# Designing a minibinder against a tetratricopeptide repeat protein

The target is a tetratricopeptide repeat protein, or possibly one domain of it.

Target sequence: MKTDPNNDIVKLCAQGMNLEGEGKNEEALKLFQQAWNLATNAKEKFIAAHYVARQQKNVSDKLKWDETALNLALEINEDDIKGTYPSLYLNIGKCYEDLNDLDKAKKHYQLALSYTGFLSNDGYGEMIKSGIENGINRVTE

Starting binder: MVIINGGEYLKLIKPEAFKRILEQNGLKVKSVEIDGEIMTVTLYEEPTIEEKKLVMYLFSEMVFAEP

Predicted starting complex, target first:
């Protein structure tokens, strides 16, 4: 996905990311929520939702935000956003696994696997593929 | 070392914040330096292939952007 470093939502999320690195997670969440509230289009909302989900301590809340991010990504009709589908489905699968809904966990991991063709052939793509395979193995049998 | 071409997006990133993120994920980081559009991550020892993948993974997940 291509983002504009001059976009105000992208800047807020980057500020929040720097706060995460500093261990200031409550402050980071406030900036991510502000970014979500100020977002004016699907792409900006998608970016903000990803960061809000990362800061959720409750798995059910994280799941709701991850599903929000997935639904926004599916509505954005751009080829470069499809590279995010495997990690989006992987994250949702992990949430369902943590909630002990193994059927939905397996379904989402299998959806993630079906989209791995959009991943880059690099260390990021390999880490995502490995996470999907491990998730399938944990919830199968 | 691990060299990352992050483009103009790197102007938004504090090197010390990313260094702490890497350390939180088990990497023994000597330095994170940003010079223009290039980020250089130096570990105390030569990074393994898996450590290089983890650095790239954490960058891609944290930045959630492509230059």

Every structure here, and every gain, loss or neutral result, is computed rather than measured.

## Helix 3 and its neighbors

Trial 1. In the binder, Ala17 touches target Asn18 and Gly21, Lys53 forms a salt bridge with target Glu126, Glu61 hydrogen-bonds to target Tyr124, and Phe64 nestles among target Met1, Phe46, Ile47, His50 and Tyr51. What does Ala17→Ser/Lys53→Tyr/Glu61→Leu/Phe64→Gln do?

Prediction: It scores below the starting design, which remains the reference, meaning the best so far. Ser17 adds a hydrogen bond, but the salt bridge and the bond to target Tyr124 disappear, and Gln64 makes little contact. These losses may outweigh the additions.

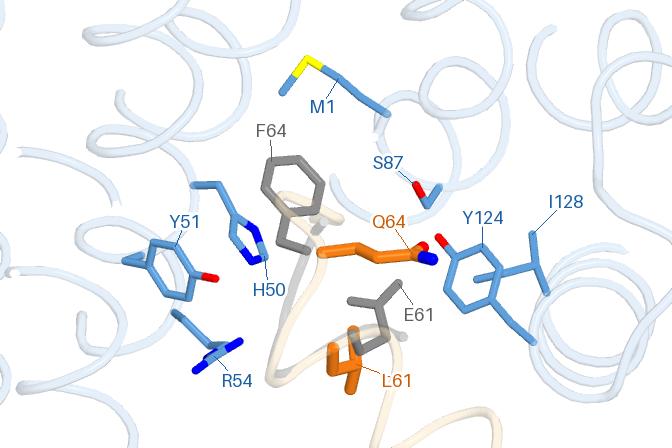
Phe64→Gln/Glu61→Leu near target Tyr51, Arg54 and Tyr124, with old side chains gray, new ones orange and target residues blue. These views use one predicted model apiece and draw its polar contacts as dashes; the text counts only contacts that most of the models share.

Trial 2. Binder Ile13 rests on target Met17, Lys53 pairs with target Glu126, and Phe64 covers the patch around target Phe46. How does Ile13→Val/Lys53→Phe/Phe64→Gln fare?

Prediction: A large loss. Val13 keeps its contact, but Phe53 cannot form the salt bridge and Gln64 covers only part of the patch. A polar amide probably suits that largely hydrophobic surface poorly, though its effect is not isolated.

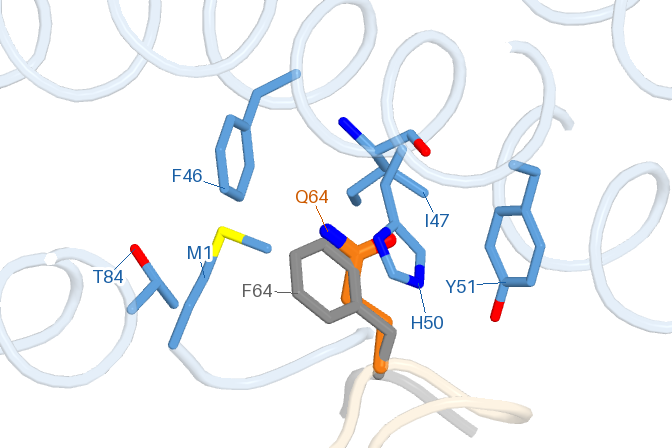
Phe64→Gln beside target Phe46, Ile47, His50 and Tyr51.

Trial 3. In binder helix 1, Leu12 lies against target Pro5, Lys11 and Ala14. Glu61 bonds to target Tyr124, and Ala65 grazes target Met1 and Thr3. What follows from Leu12→Thr/Glu61→Phe/Ala65→Ser?

Prediction: The variant ranks far lower and has no reliable placement on the target. Threonine may be too short and polar to replace leucine, but there are no contacts to confirm this.

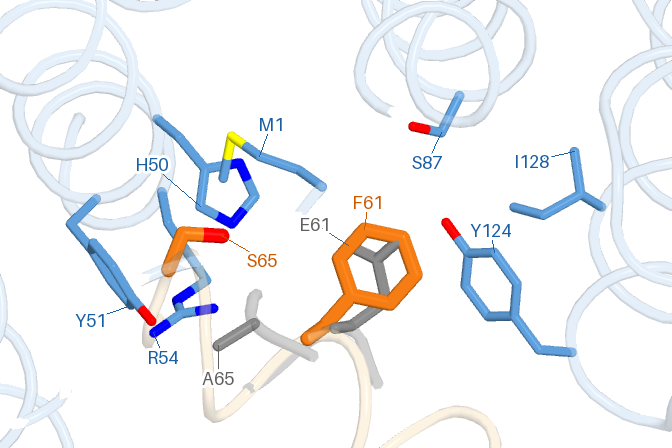
Glu61→Phe/Ala65→Ser, overlaid on the reference pose, near target His50, Arg54 and Tyr124.

Trial 4. Binder Ala17, in helix 2, touches target Asn18. In helix 3, Ser60 meets target Tyr124, and Met62 lies against target Met17 and Arg54. Where does Ala17→Ser/Ser60→Ala/Met62→Tyr rank?

Prediction: It ranks higher and becomes the reference. Ser17 hydrogen-bonds to the backbone of target Asn18, while Ala60 and Tyr62 keep their predecessors' partners. The added bond or tyrosine's broad ring could help; the credit cannot be divided.

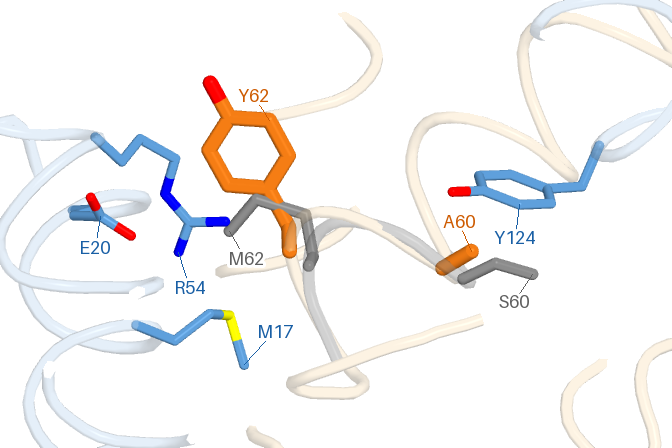
Met62→Tyr/Ser60→Ala with target Met17, Glu20, Arg54 and Tyr124.

## Around target Ala14, Met17 and Asn18

Trial 5. Binder Leu12, Ile13 and Ser17 line a target helix at Ala14, Met17 and Asn18, respectively, while Ala65 brushes target Thr3. What is the effect of Leu12→Phe/Ile13→Trp/Ser17→Asp/Ala65→Glu?

Prediction: The set is computed to be strongly unfavorable, and no dependable complex emerges. Adjacent bulky rings may crowd the target helix, although the new charges could also matter.

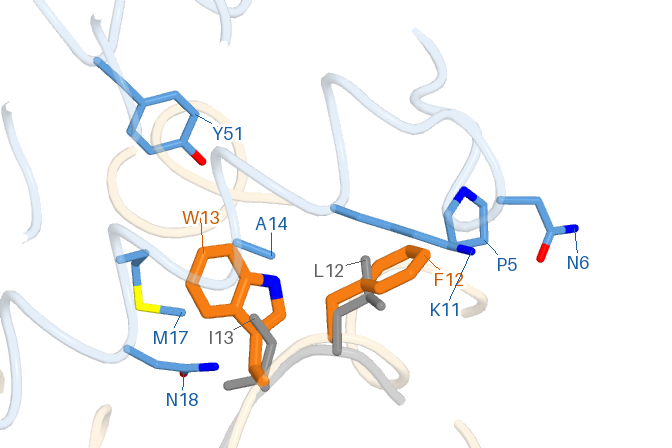
Leu12→Phe/Ile13→Trp, superimposed on the reference pose, near target Lys11, Ala14 and Met17.

Trial 6. Binder Leu12 covers target Ala14, and Lys14, in the following loop, forms a salt bridge with target Glu22. Phe64 and Ala65 only skim the target in this reference. What happens with Leu12→Asp/Lys14→Leu/Phe64→Met/Ala65→Met?

Prediction: It scores far below the reference. Asp12 and Leu14 retain backbone hydrogen bonds to target Asn18, but the packing at position 12 and the salt bridge vanish. Charge and hydrophobicity each seem to have landed where the other fits better.

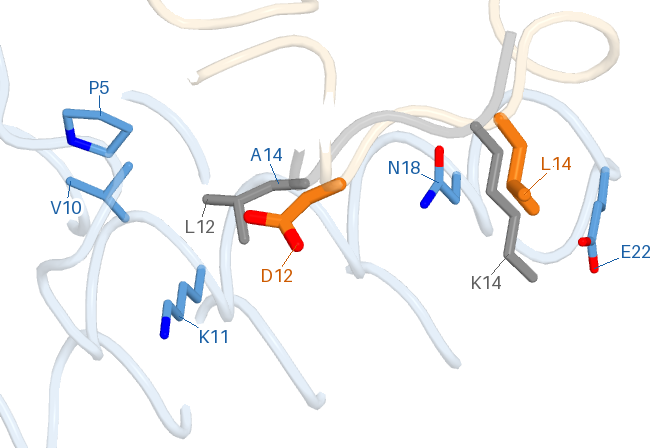
Leu12→Asp/Lys14→Leu facing target Pro5, Ala14, Asn18 and Glu22.

Trial 7. Binder Tyr9 contacts target Val10, Met56 contacts target Gly123, and Tyr62 spans target Met17 and Arg54. How does Tyr9→Ile/Met56→Ile/Tyr62→Asp compare?

Prediction: A large predicted loss. Asp62 gains a salt bridge with target Arg54 but gives up the ring's packing. Ile9 makes only glancing contact, and Ile56 shifts to target Tyr124. The charge pair apparently cannot repay the lost nonpolar contact.

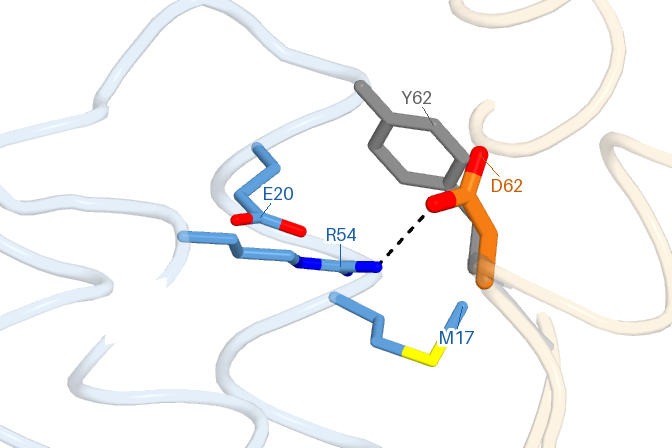
Tyr62→Asp beside target Met17, Glu20 and Arg54.

Trial 8. Binder Leu12, Ser17 and Ile21 meet target Ala14, Asn18 and Gly21, respectively, and Lys53 lies along target Met127. What comes of Leu12→Trp/Ser17→Tyr/Ile21→Phe/Lys53→His?

Prediction: This is predicted to be highly deleterious, leaving the binder's position uncertain. Several enlarged side chains facing one helix plausibly hold the surfaces apart.

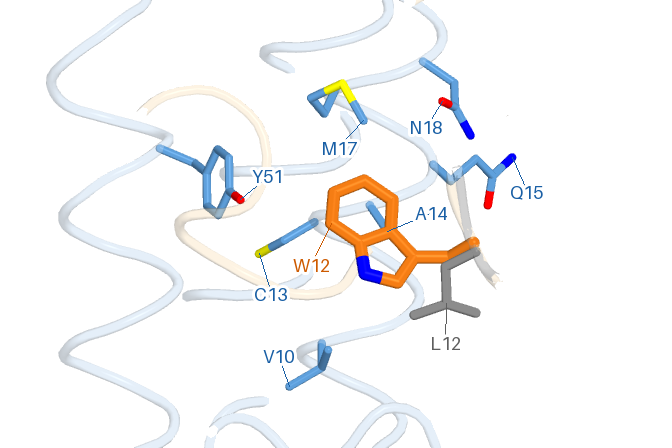
Leu12→Trp, placed on the reference pose, near target Val10, Ala14 and Met17.

## Helix 2 and the binder's tail

Trial 9. Binder Arg20 leans on target Gly21. Binder Glu8, Leu54 and Phe64 lightly brush target Pro5, Met127 and Tyr51, respectively. How does Glu8→Asp/Arg20→Met/Leu54→Phe/Phe64→Gly score?

Prediction: It scores below the reference. Yet Asp8 settles against target Pro5, Met20 reaches target Glu22, and the Gly64 backbone bonds to target Tyr51. The contacts do not explain the loss.

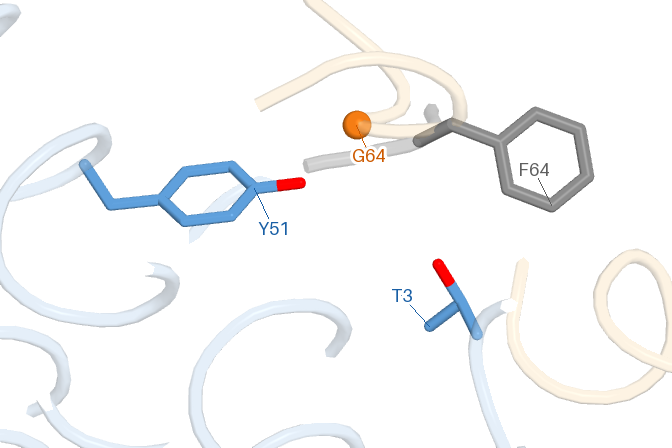
Phe64→Gly near target Thr3 and Tyr51.

Trial 10. Binder Lys11 hydrogen-bonds to target Asn6, Ile21 and Gln24 lie by target Gly21, and Glu61 bonds to target His50, Arg54 and Tyr124. What does Lys11→Met/Ile21→Tyr/Gln24→Lys/Glu61→Gln bring?

Prediction: It is predicted to be neutral, so the reference stays. Tyr21 bonds to target Arg54, and Lys24 to the backbone of target Glu20 and Gly21, while binder positions 11 and 61 lose their hydrogen bonds. The exchanges may cancel.

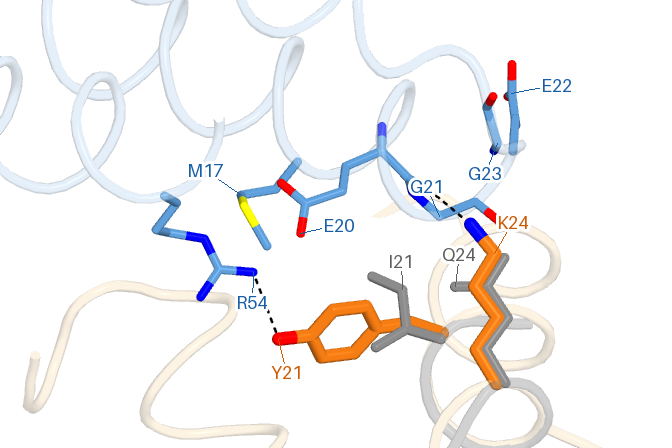
Ile21→Tyr/Gln24→Lys with target Met17, Glu20, Gly21 and Arg54.

Trial 11. Binder Ile21 touches target Gly21, which Gln24 scarcely reaches, and Glu66 in the tail bonds to the backbone of target Met1. What about Ile21→Val/Gln24→Met/Glu66→Asp?

Prediction: It ranks about level and is not kept. All three positions loosen their contacts while Val63 picks up target Met17, suggesting that the original contacts are dispensable.

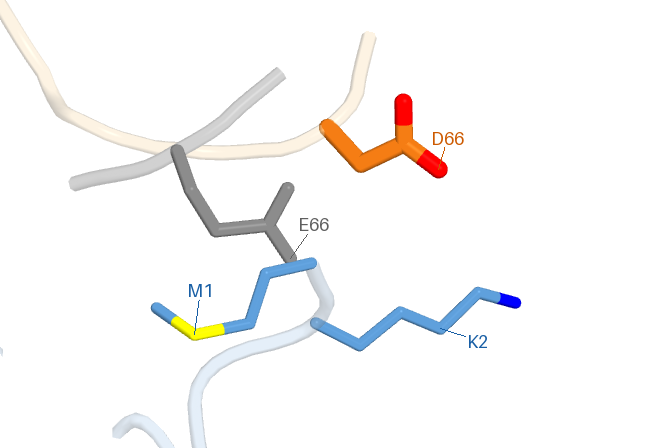
Glu66→Asp near target Met1 and Lys2, with the reference binder overlaid on the new pose.

## Around target His50, Arg54 and Met127

Trial 12. Binder Glu61 bonds to target Tyr124 through its side chain and to target His50 and Arg54 through its backbone. Phe64 grazes target Thr3, His50 and Tyr51. Where does Glu61→Phe/Phe64→Leu land?

Prediction: A predicted gain, and both substitutions carry forward. Phe61 keeps the backbone bonds and adds packing against the same residues. In the tail, Glu66 meets target Tyr124, and Pro67 meets target Phe46 and Leu88. This broader packing probably helps. Phe61 also appears in trial 3, which points suspicion at its companions there.

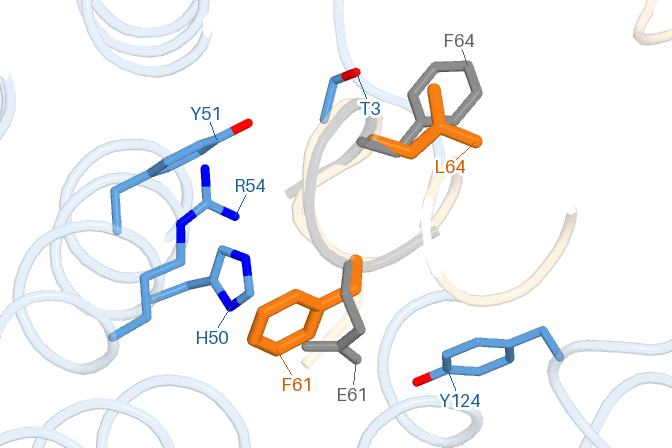
Glu61→Phe/Phe64→Leu among target Thr3, His50, Arg54 and Tyr124.

Trial 13. Binder Tyr9 touches target Val10. Lys53 runs along target Gly123, Glu126 and Met127, with no salt bridge in this reference. How does Tyr9→Val/Lys53→Ile fare?

Prediction: It scores above the reference and replaces it. Val9 moves to target Thr3, Leu12 takes up target Val10, and Ile53 rests on target Gly123 and Met127. A nonpolar residue may suit that surface, or helix 1 may sit more snugly.

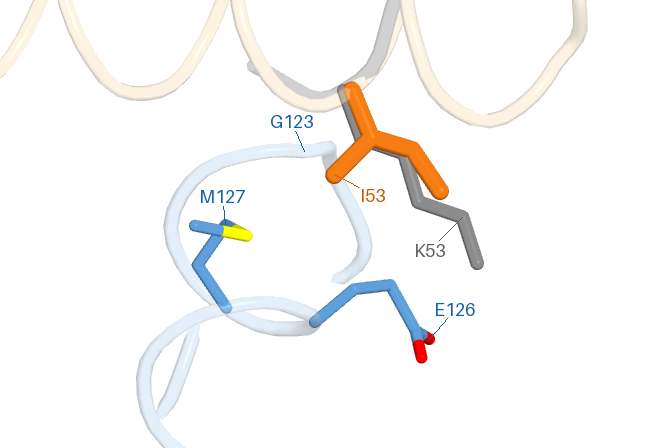
Lys53→Ile facing target Gly123, Glu126 and Met127.

Trial 14. Binder Phe61 lies on target His50 and Arg54, Tyr62 on target Met17 and Arg54, and Glu66 on target Tyr124. What results from Phe61→Ile/Tyr62→Phe/Glu66→Tyr?

Prediction: The design ranks far lower, without a trustworthy bound arrangement. Isoleucine branches close to the backbone and might disturb the bonds there, but the cause is unresolved.

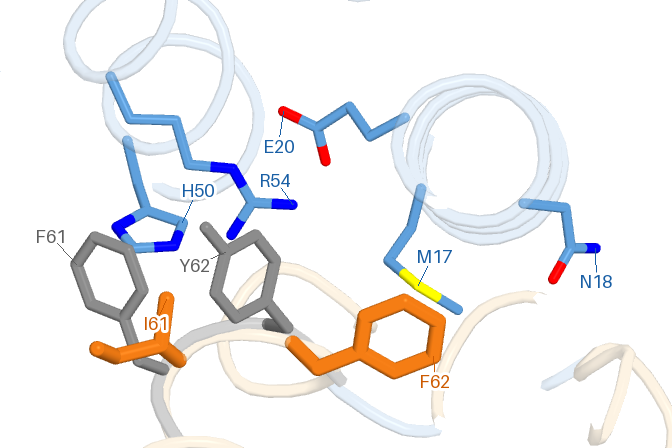
Phe61→Ile/Tyr62→Phe, overlaid on the reference pose, near target Met17, His50 and Arg54.

## The loops facing target Asn18 and Tyr51

Trial 15. Binder Ile13 contacts target Met17, Ile53 contacts target Met127, Phe61 covers target His50 and Arg54, and Ala65 touches target His50 and Tyr51. What does Ile13→Val/Ile53→Tyr/Phe61→Asn/Ala65→Gly do?

Prediction: The combination is computed to be favorable and becomes the reference. Asn61 adds a side-chain hydrogen bond to target Arg54, the Gly65 backbone bonds to target Tyr51, and Tyr53 extends to target Glu126. These may more than replace the lost packing. Val13 and Tyr53 both appear in earlier losses, so a group's result need not apply to each member.

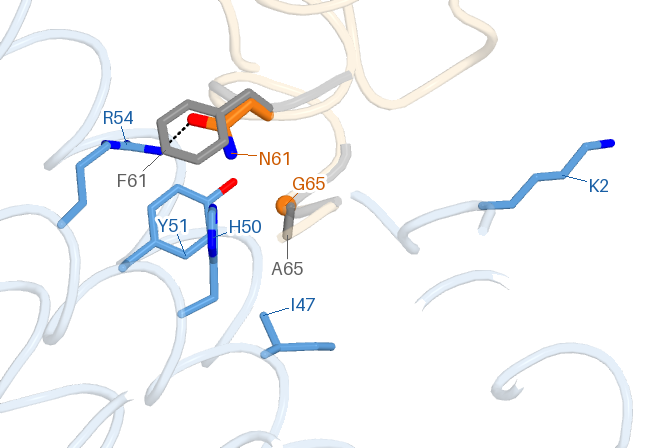
Phe61→Asn/Ala65→Gly beside target Ile47, His50, Tyr51 and Arg54.

Trial 16. Binder Lys14 lies against target Asn18 and pairs with target Glu22, while Gly65 bonds to target Tyr51. How does Lys14→Ile/Gly65→Ser compare?

Prediction: A large loss, with no convincing docked structure. Isoleucine cannot form the salt bridge, a possible cause shared with trial 6. However, Ser65 also features in trial 3, so either substitution could be responsible.

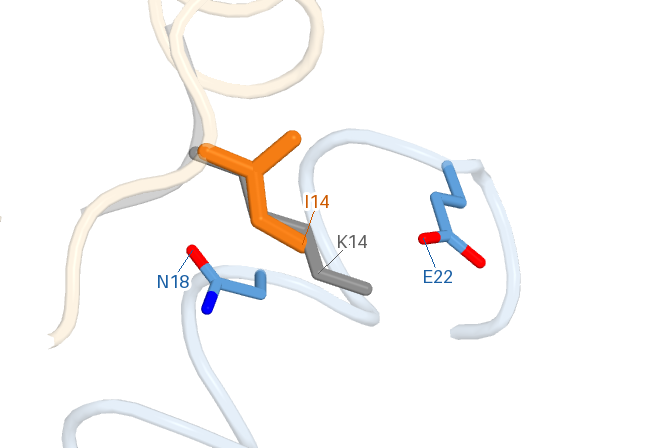
Lys14→Ile next to target Asn18 and Glu22.

Trial 17. Binder Ser17 hydrogen-bonds to target Asn18, and Gly65 to target Tyr51. What is the effect of Ser17→Ala/Gly65→Ala?

Prediction: The pair is computed to be neutral, and the reference stands. Both bonds give way to packing, and Asn61 loses its side-chain bond to target Arg54. These bonds therefore seem replaceable.

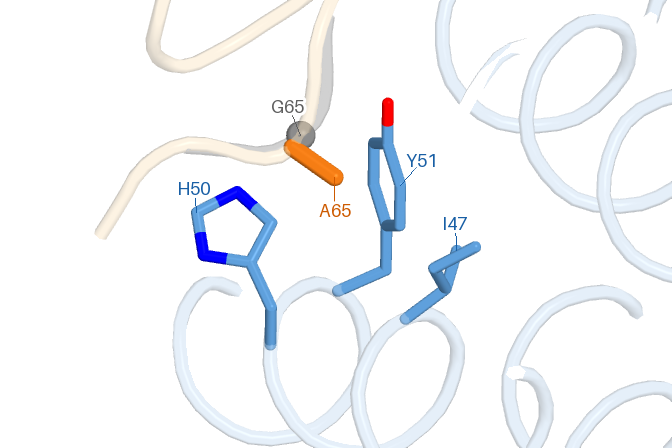
Gly65→Ala against target Ile47, His50 and Tyr51.

## The whole interface

The best design comes from trial 15. It ranks far higher than the start, and its interface is predicted with confidence.

Final binder: MVIINGGEVLKLVKPESFKRILEQNGLKVKSVEIDGEIMTVTLYEEPTIEEKYLVMYLFANYVLGEP

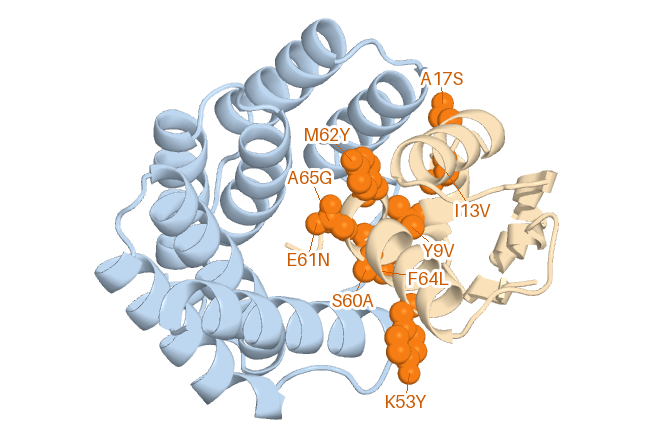
The final complex, with the target pale blue, the binder pale orange and side chains that differ from the start as orange spheres.

Along the target helix bearing Ala14 and Asn18, the predictions favor a binder with leucine at 12, valine or isoleucine at 13, lysine at 14 to pair with target Glu22, and a small residue at 17.

In binder helix 3, they favor Tyr62 across target Met17 and Arg54, with Tyr57 and either tyrosine or isoleucine at 53 against target Met127. Binder position 61 can offer phenylalanine's packing or asparagine's hydrogen bond, keeping its backbone bonds either way. Leucine at 64 and glycine or alanine at 65 accompany a tail whose Pro67 reaches target Phe46 and Leu88.

The predictions disfavor polar or aromatic replacements for binder Leu12, hydrophobic replacements for Lys14, aspartate at 62, and glutamine or glycine at 64. Each appears only alongside other substitutions, so these cautions remain inferences.